Designing an antibody against a 2Fe-2S ferredoxin-type protein

How does an antibody grip a surface where acidic side chains, small hydrophobic groups and exposed backbone lie side by side? Covering nonpolar atoms is generally favorable, but covering polar ones strips away water that new partners must replace. This is the problem posed by the loops and helices of the target, a 2Fe-2S ferredoxin-type domain-containing protein from Gammaproteobacteria.

Target sequence: MAKVTFYKSGNSFDIPNNSSFIELEYFESNELPFGCHVAACATCVIDVIYGTQNISQKNEAEHDLLNDLDINGDKRRLGCQCVIHGDVTIEPLK

Starting antibody Fv: VH: EVQLVQSGAEVKKPGESLKISCKGSGYTSKYDVMGWVRQMPGKGLEWMGDILVGYSITTYSEKFKVQVTISADKSISTAYLQWSSLKASDTAMYYCARIPYTGDPFGNSPYLYWGQGTLVTVSS VL: DIVMTQTPLSLSVTPGQPASISCRSSQSLLRNNGNTDLHWYLQKPGQSPQLLIYKVSDRASGVPDRFSGSGSGTDFTLKISRVEAEDVGVYYCSQDSRASLTFGQGTKVEIK

Here is the predicted structure of the unmutated complex.
């Protein structure tokens, strides 16, 4: 299990190691909204605050979509494309 | 104007491999999602999985994830459904369907365009 | 997976009369993004499925206004105010509120 913590709220959720952040959607109190799940939208966009080394690397689809929407950044990810390998702290963009 | 054209009907024997295709024409985008839906004879629709065509990012139904492979060739706007070893229970109509990229940065969209179907018959 | 249950499974309707199809989900379909990704498809005899209603109540392009969708949470309804001969076929509800899409079992609508 690996822990996802939301930076502003301090709330956290345990999901299986080597699983997608999409697993968060099964928690009723989840704070990360999802849309398409396949990097075709930016509904799940986040900043990674701590634990970047514990998440899969940003893929080409994320990079291109975030650039096309002019919201890319060093910490910026699409949550649906993140695979967790250890504890992380994130914050959704609004 | 957007069309999905699937490869023709197949008659196969158990144990044979098969790869069927679904080609998009008209306006297409690297952010389009192509899905596969099975309909067994006289039965309802079953979602098998989908693929983000421009980047080959796939999502599989749990039921089908070890039974089939979904792939794409973005250069020809084509998605594929593939079996390594067919079973008689794979006899069905297979539809492809597409979620077009709309430019809306937030949300999810349904399958809007559907192919004509590919009938696969597996019998000894 | 979210199980989608349709009732009835078969419906025989006199032309010009209303029809109603129920779709129930095993979990709420309200998403964290505020949407309810509940859709209706029609498969006419010998044809591919076609999108009829999306996001509970929005009609797809070219769909007549005699078709309407409603509902929330786990209970949804498709209504046809006056059934016409061209409306025969199998109606499916679907959800894609998670990374896994599921269909209802279908409701066959036919003219008596």

All structures and binding effects here are computed, and none is measured in a laboratory. Antibody residues are marked heavy or light and numbered sequentially along each chain, not by an antibody scheme. Each mutant is made from, and compared with, the parent, meaning the best design so far.

1. Light A99, in CDR-L3, rests against target I22 and H37. What does light A99I do to the strength of the complex? Prediction: It strengthens it, and this mutant becomes the parent. The isoleucine touches target I22, E25 and Y26, and its backbone hydrogen-bonds to E25. The larger hydrophobic side chain probably fills space that alanine leaves open, though contacts also shift elsewhere, with heavy V33 and T59 now meeting target V38.

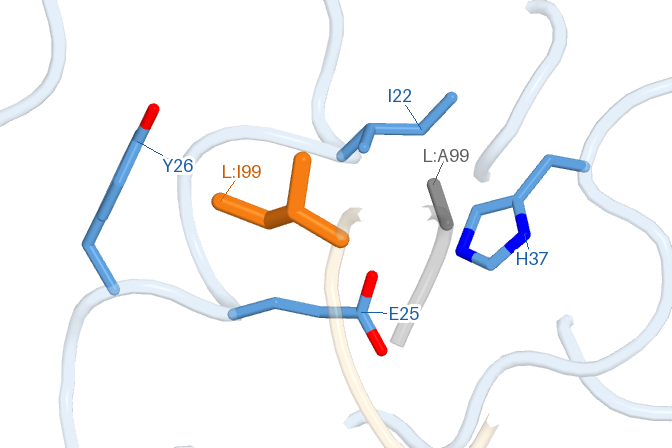
Light A99I near target I22, E25, Y26 and H37, with the old binder overlaid on the new pose, the old side chain gray, the new one orange and the target blue. Each close-up shows one of several predicted models, with close polar atoms joined by dashes; the discussion ignores those that don't recur across predictions.

2. Heavy L52, in CDR-H2, lies against target V38, A39 and A40. After heavy L52N, how well does the antibody bind? Prediction: Probably far better than before, so the change is carried forward. Asparagine keeps contact with target V38 and hydrogen-bonds to its backbone, while heavy K30 gains a salt bridge to target D68. A short amide seems to suit this loop because it satisfies backbone that leucine can only cover.

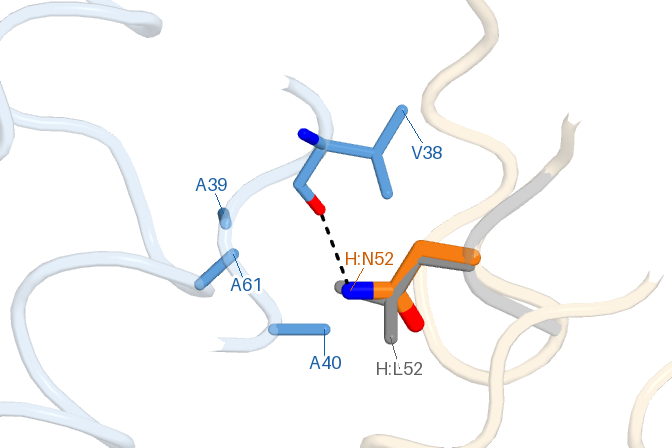
Heavy L52N beside target V38, A39, A40 and A61.

3. Heavy P105, in CDR-H3, touches target L69 and shares a backbone-to-backbone hydrogen bond with target A42. What is the call on heavy P105L: keep, cut or indifferent? Prediction: Indifferent; computed binding is flat, and the parent stays. Leucine reaches target L69 and I71, but the backbone bond disappears. Added hydrophobic contact may roughly offset that loss.

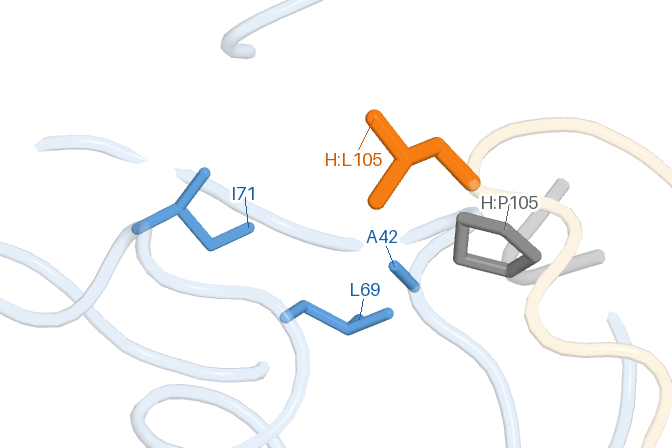
Heavy P105L with target A42, L69 and I71.

4. Heavy N52 bonds to the backbone of target V38, and light I99 sits against target E25 and Y26. What does heavy N52Q/light I99F do to the complex? Prediction: It weakens it greatly, and the mutant is dropped. Glutamine still touches target V38 but bonds to the A39 backbone instead, and phenylalanine contacts target I22, E25 and Y26. The salt bridge from heavy K30 to target D68 is lost. Extra bulk may disturb the fit, but neither change can be blamed alone.

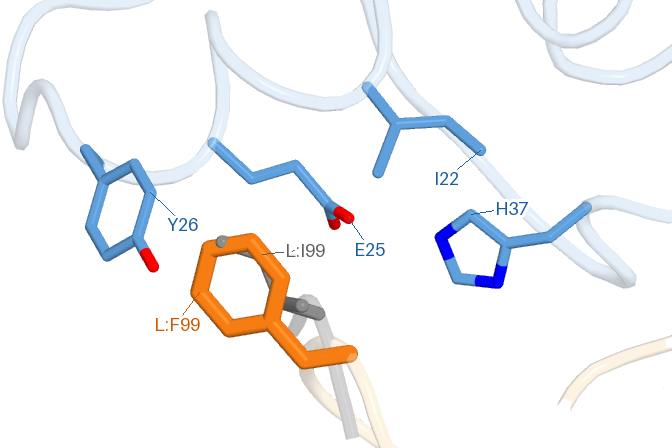
Light I99F with target I22, E25, Y26 and H37.

5. Heavy V33, in CDR-H1, contacts target V38. How well does the antibody bind after heavy V33L? Prediction: Probably less well than before, so valine stays. Leucine also contacts target V38, but heavy Y31 loses touch with target A40. The longer side chain may nudge its neighbors out of place while finding no new partner.

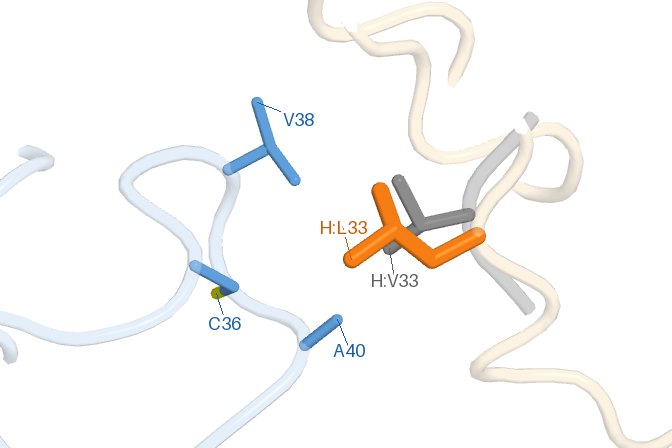
Heavy V33L near target C36, V38 and A40.

6. Heavy Y55, in CDR-H2, lies across helical target residues E60, A61 and D64 and hydrogen-bonds to D64. Is heavy Y55L one to keep, one to cut, or neither? Prediction: Cut; modelled binding worsens sharply. Leucine retains only the contact with target A61. It probably lacks both the reach to cover this stretch of helix and a donor for the carboxylate.

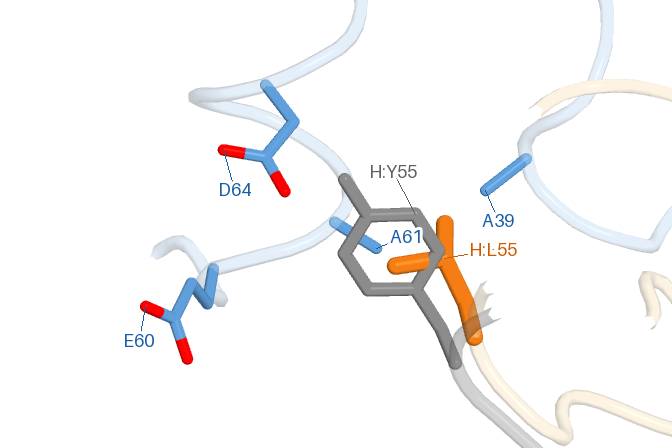
Heavy Y55L with target A39, E60, A61 and D64.

7. Light R31, in CDR-L1, touches target F34 and bonds to its backbone, while light S97, in CDR-L3, only grazes target E25. How does light R31K/S97E affect the strength of the complex? Prediction: It does nothing notable, and the parent stands. Lysine keeps the bond to the target F34 backbone, and glutamate remains at the fringe of target E25. Either basic side chain can apparently serve as the donor.

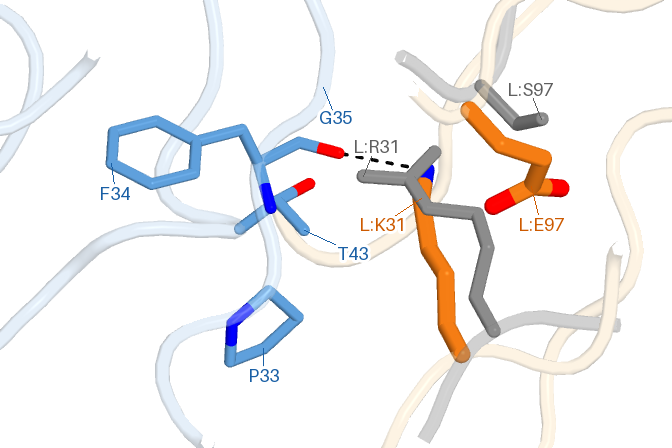
Light R31K/S97E with target P33, F34, G35 and T43.

8. Heavy F106, in CDR-H3, leans on target A42 and K94. After heavy F106D, how well does the antibody bind? Prediction: Probably less well, and the change is discarded. Aspartate only brushes target T43 and K94, forming no salt bridge with the lysine. Neighboring heavy P105 loses its hold on target A42 and L69, which suggests that the ring helps seat the loop.

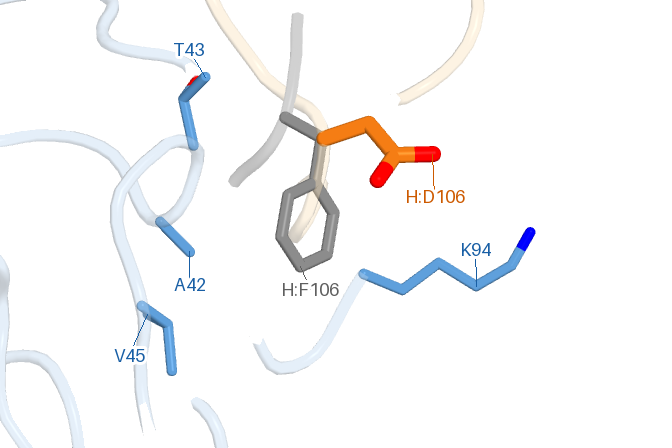
Heavy F106D near target A42, T43, V45 and K94.

9. Heavy Y31, in CDR-H1, contacts target A40, L65 and D68, with hydrogen bonds to D68 and to the backbone of D64 and L65. Keep, cut or indifferent on heavy Y31F? Prediction: Indifferent; expected binding is level, and tyrosine stays. Phenylalanine lies against target D64, L65 and D68 without those bonds, and the heavy K30 salt bridge goes too. New bonds from heavy Y101 to target D68 and from heavy N52 to the target A39 backbone may compensate.

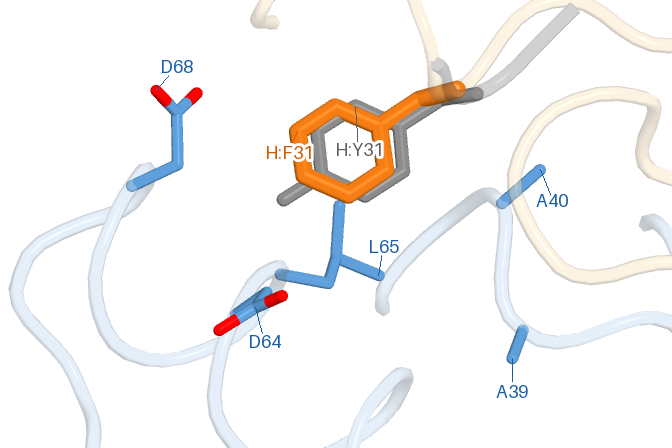
Heavy Y31F with target A39, A40, D64, L65 and D68.

10. Heavy Y31 spans target A40, L65 and D68, and heavy N52 holds the backbone of target V38. What does heavy Y31F/N52L do to the strength of the complex? Prediction: It weakens it greatly, so the parent remains. Phenylalanine meets target L65, D68 and L69, leucine moves to target A40 and L65, and heavy Y55 loses its bond to target D64. Since heavy Y31F alone is neutral and heavy L52N is a large predicted gain, losing the asparagine is the likelier cause.

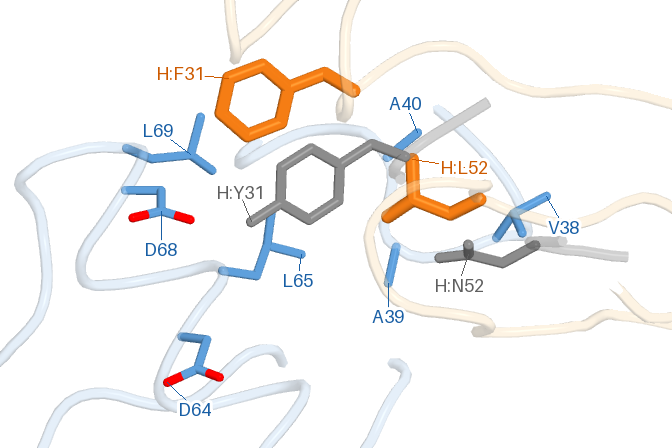
Heavy Y31F/N52L among target V38, A40, D64, L65, D68 and L69.

11. Light S97 makes only glancing contact with target E25. How well does the antibody bind with light S97A? Prediction: Probably about as well as before, and the change is not adopted. Alanine skims target E25 and F34. The serine hydroxyl seems to contribute little at this edge of the site.

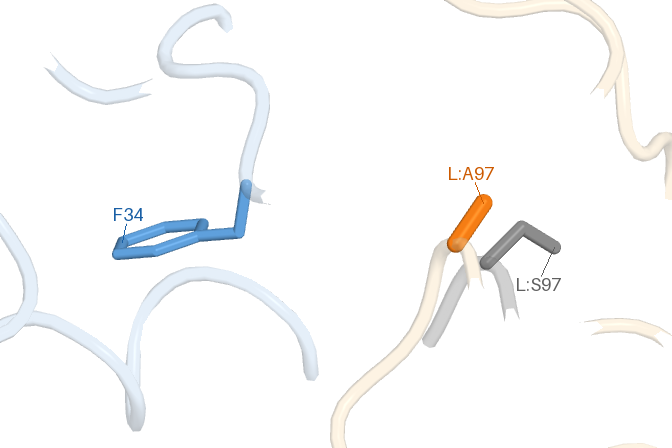
Light S97A near target F34.

12. Heavy I57, in CDR-H2, nestles against target V38 and Q81. What is the call on heavy I57E? Prediction: Cut; computed binding is far worse. Glutamate still touches target V38 but loses Q81, and heavy Y31 loses its bond to the target D64 backbone. A charge is probably costly beside a hydrophobic valine, especially on an already acidic surface.

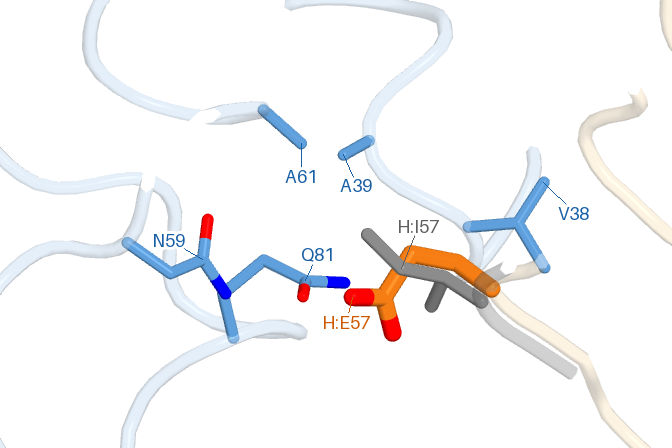
Heavy I57E with target V38, A39, N59, A61 and Q81.

13. Light D96, in CDR-L3, scarcely reaches target G35. What does light D96T do to the complex? Prediction: Nothing notable, so the parent is unchanged. Threonine has only a faint contact with target F34. Both side chains are probably too peripheral for the difference in charge to matter.

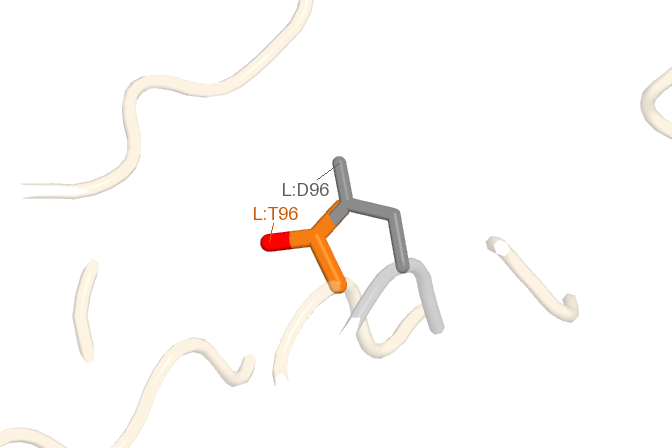
Light D96T, with no target residue close enough to draw.

14. Heavy Y55 covers target E60, A61 and D64, and heavy N108, in CDR-H3, touches target G35. After heavy Y55D/N108M, how well does the antibody bind? Prediction: Probably far less well, and neither change is kept. Aspartate hardly reaches target V38 and A61, while methionine contacts target C41. Trading the ring for a negative charge near an acidic helix is a plausible cause, consistent with heavy Y55L, but the methionine's part is not isolated.

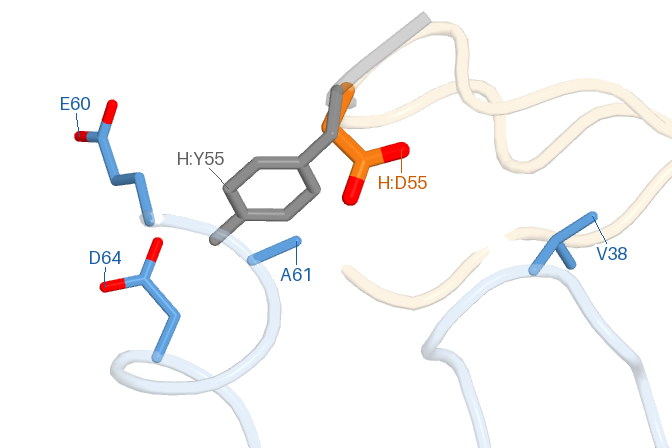
Heavy Y55D with target V38, E60, A61 and D64.

15. Heavy L112, in CDR-H3, has no lasting contact with the target. Keep, cut or indifferent on heavy L112D? Prediction: Cut; modelled binding falls steeply. Aspartate has no lasting contact either, so the interface contacts do not explain the result. The leucine may support the loop's shape or the pairing of the chains.

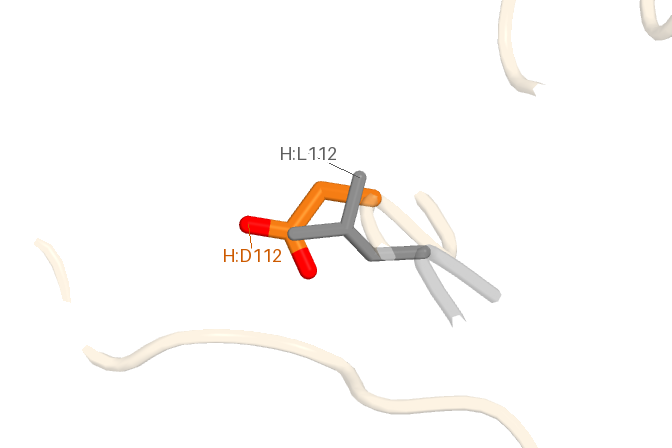
Heavy L112D, with no target residue near enough to show.

16. In CDR-L1, light N32 touches target E31 and bonds to the backbone of target N30 and E31, while light N35 has no stable target partner. What does light N32S/N35T do to the strength of the complex? Prediction: It strengthens it, and this mutant becomes the parent. Serine keeps the contact and backbone bond with target E31, and threonine still has no stable partner. Heavy Y101 gains contact with target L65, but that also occurs in mutants that fare worse. The contacts give no clear explanation, and neither change earns the credit alone.

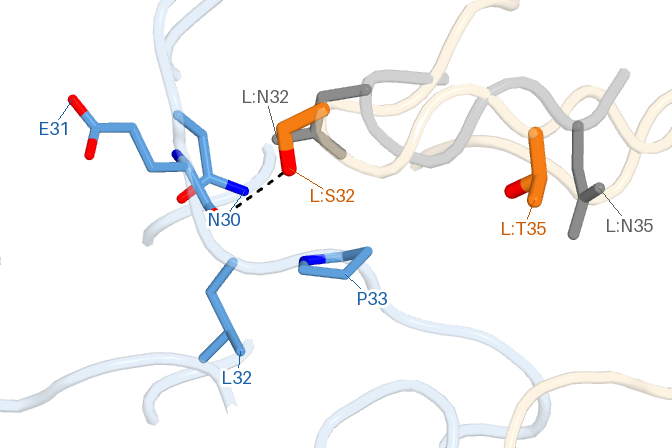
Light N32S/N35T with target N30, E31, L32 and P33.

The best design overall combines heavy L52N with light N32S/N35T/A99I. It is predicted to bind far better than the starting antibody, and its interface is modelled with confidence.

Final sequence: VH: EVQLVQSGAEVKKPGESLKISCKGSGYTSKYDVMGWVRQMPGKGLEWMGDINVGYSITTYSEKFKVQVTISADKSISTAYLQWSSLKASDTAMYYCARIPYTGDPFGNSPYLYWGQGTLVTVSS VL: DIVMTQTPLSLSVTPGQPASISCRSSQSLLRSNGTTDLHWYLQKPGQSPQLLIYKVSDRASGVPDRFSGSGSGTDFTLKISRVEAEDVGVYYCSQDSRISLTFGQGTKVEIK

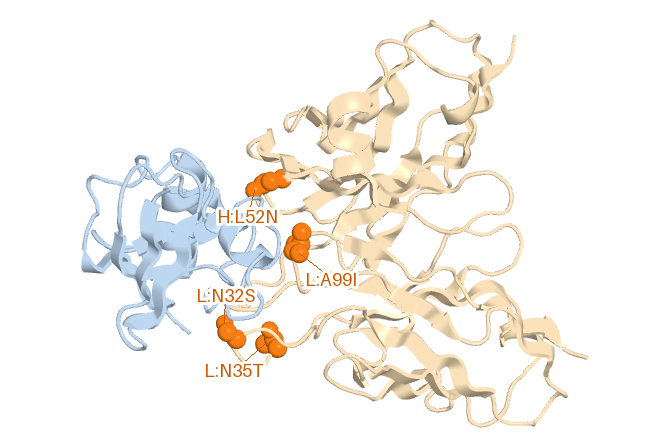
The whole final complex, with the target pale blue, the antibody pale orange and the side chains that differ from the start as orange spheres.

What does this target want from a binder? Around target V38, the predictions favor a short hydrogen-bonding side chain, asparagine at heavy 52, flanked by hydrophobic heavy V33 and I57. Along the acidic helix they favor aromatic rings. Heavy Y55 covers target E60, A61 and D64 and bonds to D64, while heavy 31 accepts tyrosine or phenylalanine against target L65 and D68. Heavy F106 appears to help hold CDR-H3 against the site.

On the light chain, the predictions favor isoleucine over alanine at position 99, against target E25 and Y26, and serine at 32 together with threonine at 35. Light 31 and 32 supply hydrogen bonds to the target's loop backbone, whereas light 96 and 97 tolerate the changes tried without benefit.

The predictions argue against leucine at heavy 33, 52 or 55, and against enlarging heavy 52 and light 99 together. They also disfavor acidic replacements for the hydrophobic residues at heavy 57, 106 and 112, even though the last of these has no lasting contact with the target.